Interviewer: The target is a thioredoxin-dependent peroxiredoxin from Micrococcaceae: MGSLIPAVSLPNQFGEPVSLEGIGAARAFVVFYPFAFSRVCTGELAALERMRPTLEASGVSLHGISVDHKHALRAYATEQGIGFDLLADFWPHGEVARAFGCFDEDHGRALRSTFLLAGGEVVDHFSSGIGEPRSGQDYLDAVARLSP

The starting design is a 70-residue minibinder: QLSFAERIYKEFEKALKEVGDPDELSKKILDLFIESFKEDLKNGEKIDEEFIENFTKNFKYHLEFIKELQ

Computed backbone of the complex, before any changes:
């Protein structure tokens, strides 16, 4: 369960580099999803935006990751009112998703896998099928399992 | 022979043709990919064969995903 966080940085939708080790030193969800602009992804990210104040009150930041280009992610975040980082695993294509073991080689996209980072390690994960949203309760349950 | 922009455009057209009749979402995705490429050029990104192939591959995978889950 305590696997290493990949030593990589990805640009957010504004082109700002975000270090996965940096965010994982505290507490962070890394939420992989296949591609922006799908109905399932849009519903999930909207639900996470509504949960964001609760998660942040527990010291947990949110970071979405997909293989989309940062410009597409910026348009997406603006349209959907997403206030948390959307990170572009665009180049090399899907390399970070591969490092987390959640890249679908046959379809060239990330799975719907969420990882909880804490104390410099990956401490929890959960996923759903390609057509199924992850449950908001799974996020809350994962936070509840963290040690104070 | 062809400029990088012309090559990207031809590859995007080919990918759209392989997907079939594009809907409004597919056209939106095309527009975003064109603008993404223009932004990278404006920002001085190194454009080589590998970069072009990545843009094309990404676009094709995105279109396939949209059709799969529509």
């Amino acid at each position: 369960m305590g696997s290493l966080i990949p030593a990589v940085s990805l640009p957010n939708q504004f082109g700002e580099p975000v270090s996965l080790e940096g965010i994982g030193a505290a507490r962070a969800f890394v939420v992989f999803y296949p591609f922006a602009f799908s109905r399932v992804c849009t519903g999930e990210l909207a639900a996470l935006e509504r949960m964001r104040p609760t998660l942040e009150a527990s010291g947990v930041s949110l970071h979405g990751i997909s293989v989309d280009h940062k410009h597409a992610l910026r348009a997406y975040a603006t349209e959907q009112g997403i206030g948390f980082d959307l990170l572009a695993d665009f180049w090399p294509h899907g390399e970070v998703a591969r490092a987390f073991g959640c890249f679908d080689e046959d379809h060239g996209r990330a799975l719907r896998s969420t990882f909880l980072l804490a104390g410099g390690e990956v401490v929890d994960h959960f996923s759903s099928g390609i057509g199924e949203p992850r449950s908001g309760q799974d996020y809350l349950d994962a936070v509840a399992r963290l040690s104070p | 022979q062809l400029s990088f922009a012309e090559r990207i455009y031809k590859e995007f057209e080919k990918a759209l043709k392989e997907v079939g009749d594009p809907d409004e979402l597919s056209k939106k995705i095309l527009d975003l990919f064109i603008e993404s490429f223009k932004e990278d050029l404006k920002n001085g990104e190194k454009i080589d064969e590998e970069f072009i192939e990545n843009f094309t591959k990404n676009f094709k995978y995105h279109l396939e995903f949209i059709k799969e889950l529509q």

Where do they meet?

Designer: Mostly on the target's loops. The binder's second helix lies against the target's Phe37, His69, Lys70 and His71. Its third helix runs from the target's Phe90, Trp91 and His93 past Phe35 to Arg109 and Ile130. All structures and binding effects here are computed, not measured.

Interviewer: Does a design with Glu35Arg, Glu39Gln and Phe65Gln gain or lose affinity relative to the start?

Designer: It is predicted to lose a great deal, and no reliable bound arrangement emerges. Originally, both binder glutamates touch the target's His71, while Phe65 nestles among the target's Pro34, Phe35, Ser38, Arg109 and Ile130. Polar glutamine probably suits that partly greasy patch poorly, though any of the mutations could be responsible.

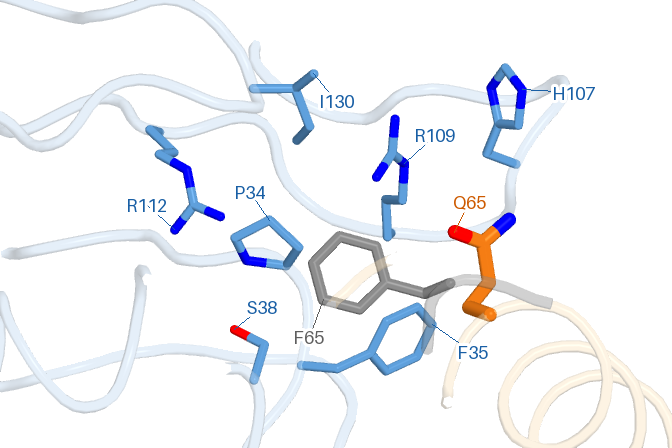
Phe65Gln near the target's Pro34, Phe35 and Ile130, with the old side chain gray, the new one orange and target residues blue. The close-ups each come from a single predicted structure, whose polar contacts are dashed; the text follows the consensus of the predictions, so the two can differ.

Interviewer: What would you anticipate from Leu32Val, Ser36Leu and Asn58Gln?

Designer: A steep predicted decline. On the binder's second helix, valine leaves the target's Phe37 for Ala75, and leucine cannot make serine's hydrogen bond to the target's His69. On the third, the longer glutamine stays close but loses asparagine's hydrogen bonds to the target's Val67 backbone and His93.

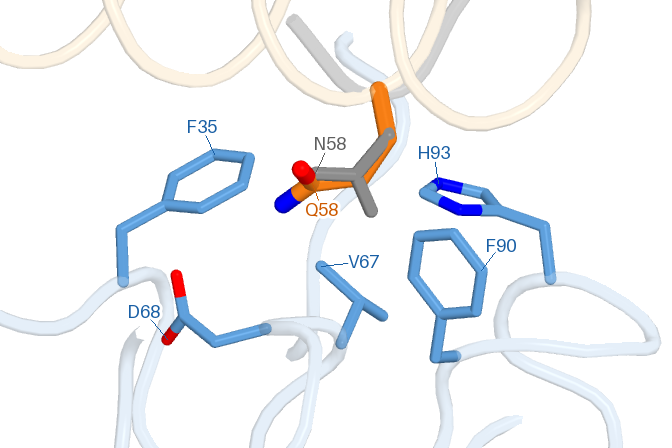
Asn58Gln beside the target's Val67, Asp68, Phe90 and His93.

Interviewer: How would you describe the impact of Gln70Asn?

Designer: Negligible, in the prediction. The binder's last residue has no lasting contact as glutamine and only grazes the target's Arg39 as asparagine.

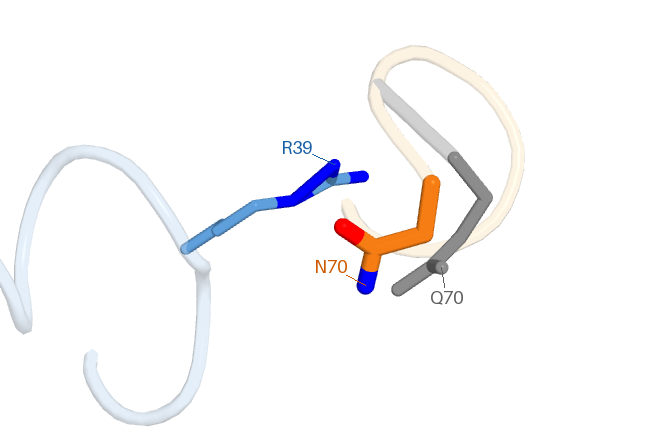
Gln70Asn near the target's Arg39.

Interviewer: Would you keep or drop Leu25Met, Lys28Met, Asn58Asp and Glu68Pro?

Designer: Drop them; predicted binding suffers badly, with no dependable placement on the target. Methionine cannot form the salt bridge from binder Lys28 to target Glu79, nor proline the one from binder Glu68 to target Arg109. Proline also disrupts helices, and aspartate lacks asparagine's hydrogen-bond donor. Binder Leu25 only brushes the target's Phe37 to begin with.

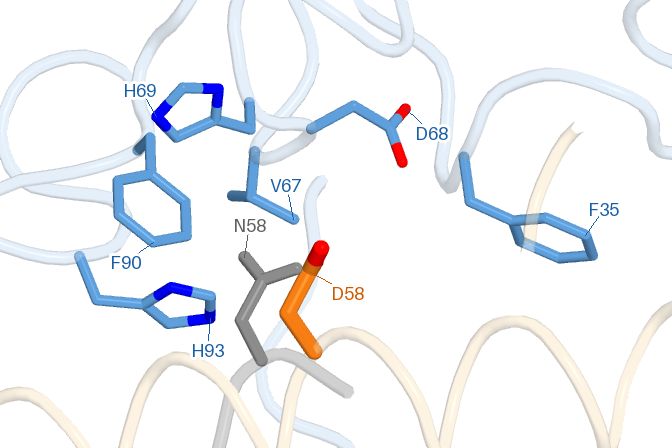
Asn58Asp among the target's Val67, Asp68, Phe90 and His93.

Interviewer: Would His62Lys make binding worse or better?

Designer: Neither, as modelled. Both side chains, on the binder's third helix, rest on the target's Phe35 and hydrogen-bond to its Ala36 backbone. A hydrogen bond to the target's Asp68 becomes a salt bridge, apparently an even trade.

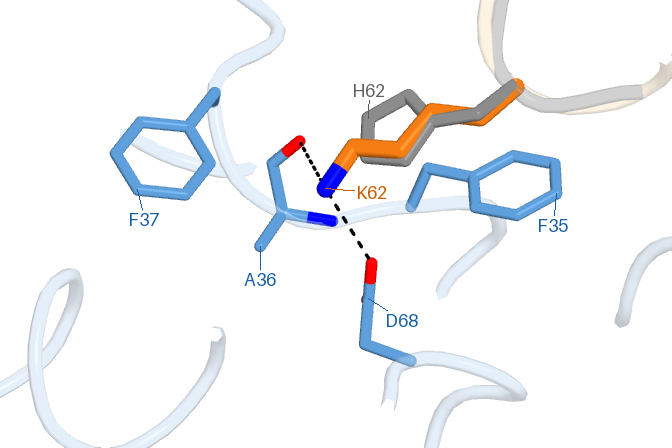
His62Lys beside the target's Phe35, Ala36 and Asp68.

Interviewer: Is affinity gained or lost with Ser36Asp, Phe55Val and Asn58Tyr?

Designer: Lost, heavily, in the prediction, and the complex is too uncertain to read. The original residues meet the target around His69 and Phe90. Valine offers less surface than phenylalanine, while aspartate adds charge and tyrosine adds bulk, so each could spoil the fit.

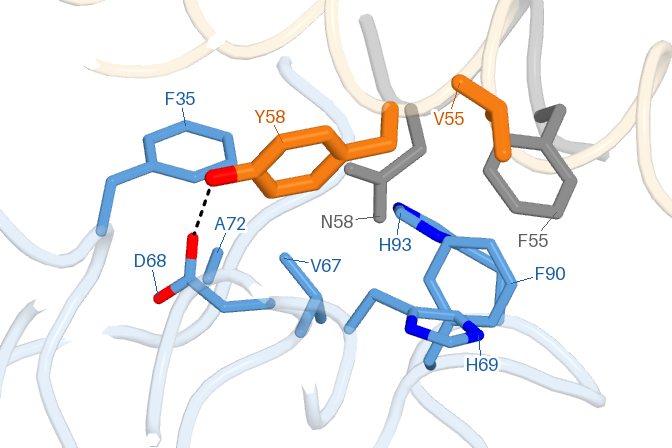
Asn58Tyr and Phe55Val near the target's Val67, His69, Phe90 and His93.

Interviewer: What do you expect from Phe51Ile?

Designer: A predicted improvement. Phenylalanine, early in the binder's third helix, makes no consistent contact, whereas isoleucine sits against the target's Trp91. The compact, branched side chain seems to fit that ring better. This design becomes the running best.

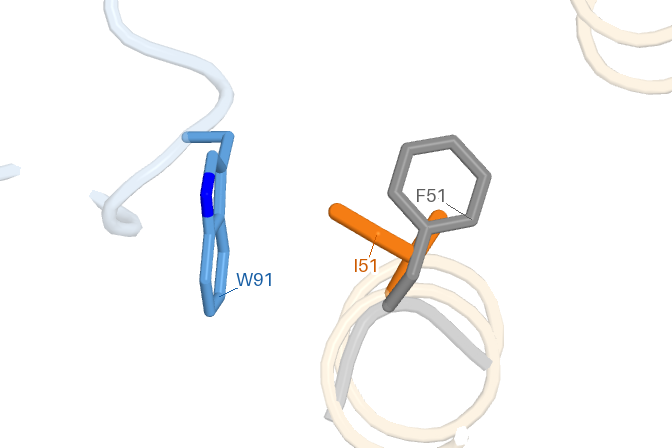
Phe51Ile next to the target's Trp91.

Interviewer: What impact does Gln70Asn have on that background?

Designer: Most likely none, by the calculation. Neither amide at the binder's tip holds a contact with the target, and the glutamine stays.

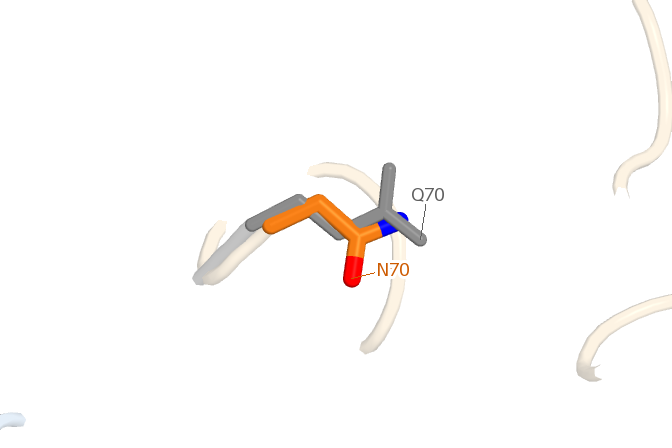
Gln70Asn, with no target residue close enough to be drawn.

Interviewer: Keep or drop Phe55Tyr?

Designer: Either way; predicted binding hardly shifts, so the running best stands. Both rings lie against the target's His69 and Phe90. Tyrosine adds a hydrogen bond to that histidine, which may only repay the cost of taking its hydroxyl out of water.

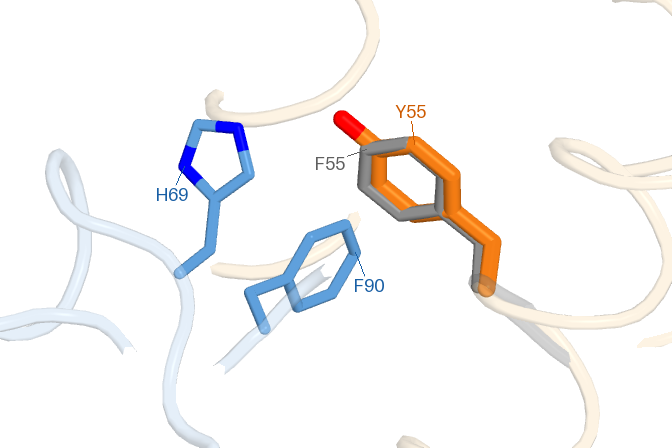
Phe55Tyr against the target's His69 and Phe90.

Interviewer: Would Glu18Asp, Ser36Ala, Phe55Tyr and Leu69Phe together be worse or better?

Designer: Better, as computed, and all four carry forward. Alanine touches the target's His69 and His71, where serine in the preceding running best touches only His69. Tyrosine again bonds to that residue, phenylalanine replaces leucine against the target's Ile130, and binder position 18 stays clear of the interface. Binder Glu39 gains a salt bridge to target Arg74, while binder Glu68 loses its bridge to target Arg109. No single mutation can take the credit.

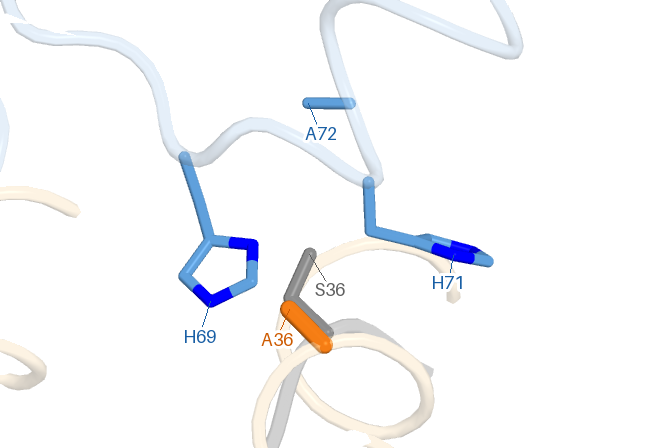
Ser36Ala beside the target's His69, His71 and Ala72.

Interviewer: Do Glu39Gln, Tyr55Leu, Tyr61Phe and Phe65Ile gain or lose affinity against the new running best?

Designer: They are expected to lose a lot, and no convincing complex forms. Glutamine lacks the charge to pair with the target's Arg74, and leucine cannot hydrogen-bond to its His69. Binder position 61 loses a hydroxyl near the target's His107, and position 65 loses its ring beside the target's Phe35. Hydrophobicity alone may not be enough along the third helix.

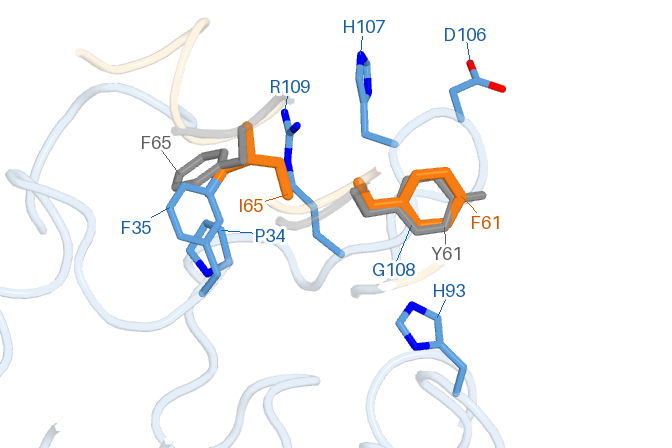
Phe65Ile and Tyr61Phe near the target's Pro34, Phe35, His107 and Arg109.

Interviewer: What would you anticipate from Asn58Ser, His62Lys and Gln70Asn?

Designer: Essentially no predicted change, so none is adopted. Lysine pairs with the target's Asp68, and the terminal asparagine skims its Arg39. Serine still touches the target's Phe90 but gives up the hydrogen bonds to its Val67 and His93. Those bonds appear dispensable, at least in this combination.

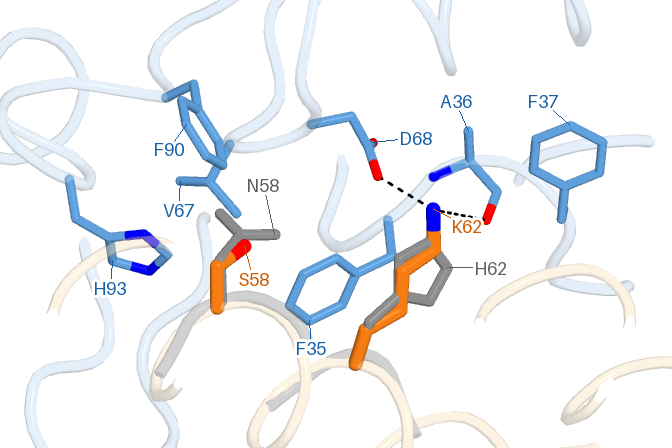
His62Lys and Asn58Ser near the target's Phe35, Asp68 and Phe90.

Interviewer: How would you rate the impact of Ala36Asp, Ile51Arg and Phe69Leu?

Designer: Strongly negative, the prediction says. Aspartate adds hydrogen bonds to the target's backbone at His71 and Ala72, and arginine still reaches its Trp91, but leucine only grazes its Ile130. The links from binder Glu39 to target Arg74 and the hydrogen bond from binder Tyr55 to target His69 disappear. Putting charges where nonpolar residues sit may cost more than the new bonds return.

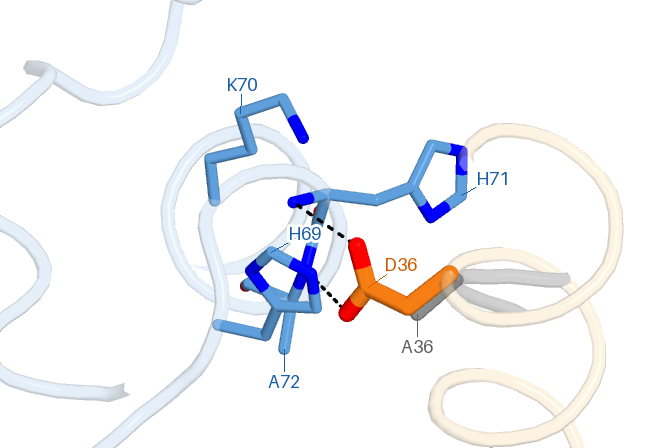
Ala36Asp beside the target's His69, His71 and Ala72.

Interviewer: Would you keep Asp40Phe, Tyr61Arg and Phe69Leu?

Designer: Drop them; modelled binding falls sharply. Binder Asp40, on the second helix, hydrogen-bonds to the target's His69 and pairs with its Lys70, while phenylalanine holds no contact. Arginine keeps tyrosine's neighbors except the target's His93, and leucine again has little hold on its Ile130. Binder Tyr55 also parts from the target's His69, so the damage looks widespread.

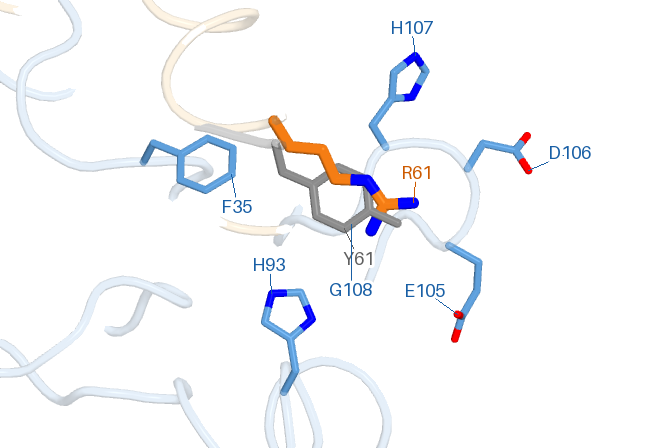
Tyr61Arg near the target's Phe35, His93, His107 and Gly108.

Interviewer: Would Asp40Glu alone be worse or better?

Designer: Worse, as predicted. Glutamate keeps the hydrogen bond to the target's His69 but loses the salt bridge to its Lys70, and binder Leu32 picks up the target's Ala72 and Ala75. With the charge unchanged, the likely problem is reach: the shorter aspartate seems placed to serve both partners.

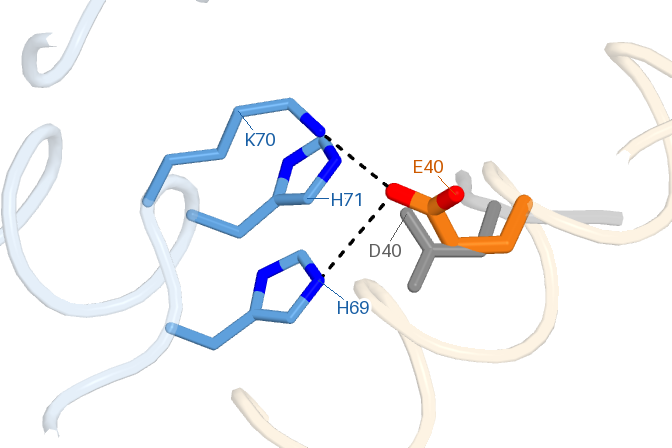
Asp40Glu beside the target's His69, Lys70 and His71.

Interviewer: Does His62Lys by itself gain or lose affinity on this running best?

Designer: Neither gain nor loss is predicted. Lysine again preserves histidine's contacts with the target's Phe35 and Ala36 and forms a salt bridge to its Asp68. The histidine stays.

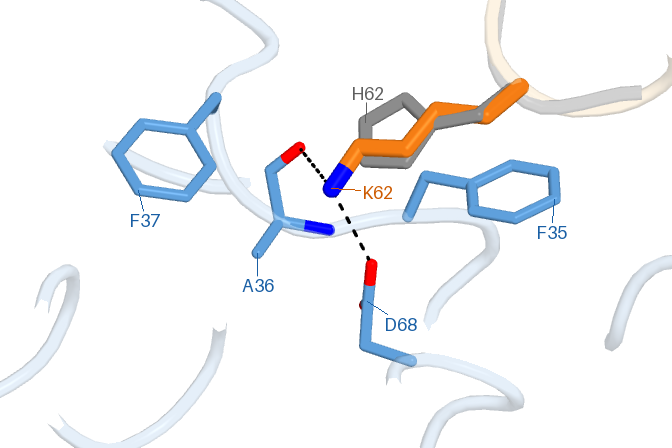
His62Lys near the target's Phe35, Ala36, Phe37 and Asp68.

Interviewer: And what do you anticipate from Gln70Asn here?

Designer: Much the same computed binding. Glutamine brushes the target's Ser38 and Arg39, while asparagine hydrogen-bonds to that arginine's backbone. A bond at a presumably mobile chain end may be worth little.

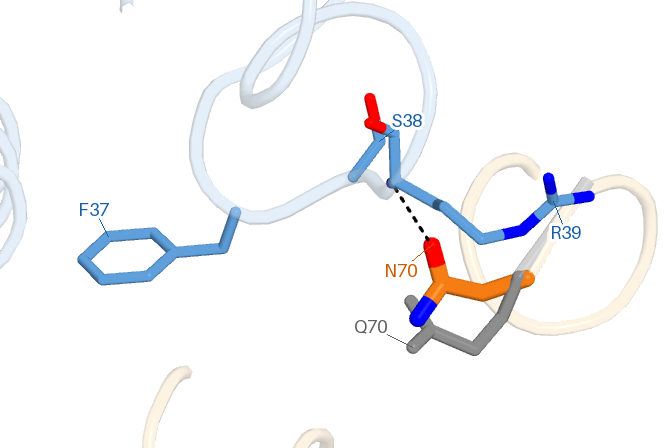
Gln70Asn near the target's Phe37, Ser38 and Arg39.

Interviewer: What is the impact of Lys27Tyr, His62Lys and Gln70Asn together?

Designer: Positive in the prediction, making this the running best. Lysine at binder position 62 bridges to the target's Asp68, and asparagine rests on the target's Ser38 while bonding to its Arg39 backbone. Each of those mutations is neutral alone, and binder position 27, on the second helix, has no stable target contact before or after. The contacts don't explain the gain well.

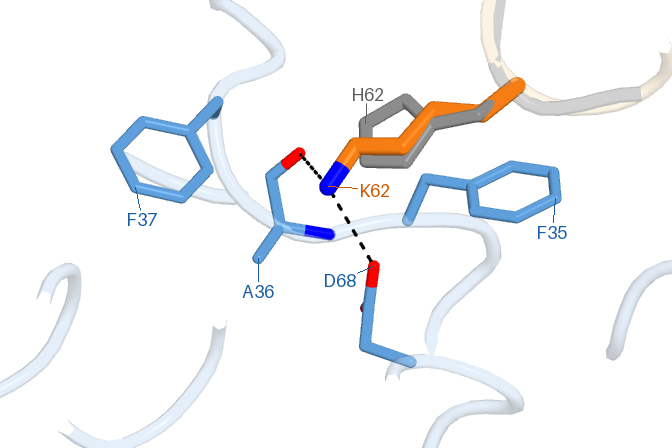
His62Lys alongside the target's Phe35, Ala36 and Asp68.

Interviewer: Keep or drop Glu35His, Asp40Tyr, Tyr55Asp and Lys62Tyr?

Designer: Drop them; predicted binding suffers greatly. Tyrosine at binder position 62 adds contacts with the target's Phe37 and Ser38 but forfeits the salt bridge to its Asp68. Tyrosine at 40 touches the target's His69 without the hydrogen bond or the bridge to its Lys70. Aspartate at 55 leaves that histidine and scarcely reaches the target's Phe90, and the binder's new histidine only skims the target's His71. The losses plausibly outweigh the additions.

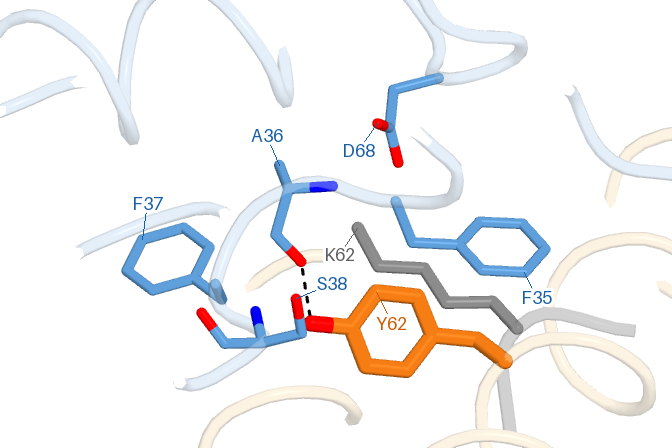
Lys62Tyr among the target's Phe35, Ala36, Phe37, Ser38 and Asp68.

Interviewer: Which design comes out best overall?

Designer: The one carrying Glu18Asp, Lys27Tyr, Ser36Ala, Phe51Ile, Phe55Tyr, His62Lys, Leu69Phe and Gln70Asn. It is predicted to bind far better than the start, with a confidently modelled interface.

Its sequence is: QLSFAERIYKEFEKALKDVGDPDELSYKILDLFIEAFKEDLKNGEKIDEEIIENYTKNFKYKLEFIKEFN

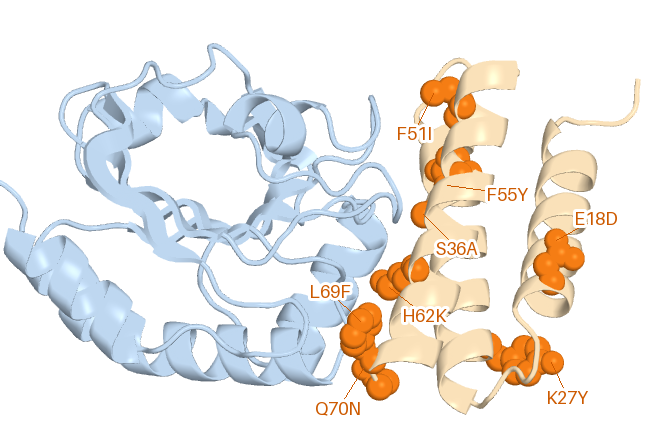
The whole final complex, with the target pale blue, the binder pale orange and side chains that differ from the start as orange spheres.

Interviewer: So what does this target want from a binder?

Designer: The predictions favor a nonpolar third helix face supported by well-placed charges. The clearest evidence, from single mutations, supports isoleucine at binder position 51 against the target's Trp91, and aspartate at 40 for the target's His69 and Lys70.

Combined mutations suggest, less firmly, keeping aromatic rings at binder positions 55, 61, 65 and 69, covering the target's His69, Phe90, Phe35 and Ile130. They also favor a small, uncharged residue at 36, with binder Glu39 facing target Arg74 and binder Lys28 facing target Glu79. Binder position 62 accepts histidine or lysine toward the target's Asp68, and 58 accepts asparagine or, in one combination, serine.

The predictions argue against lengthening the binder's Asp40. Designs that remove those rings, put charge at binder positions 36 or 51, or add bulk at 40 or 58 also fare poorly, though always alongside other changes. An extra hydrogen bond alone is not enough to expect tighter binding.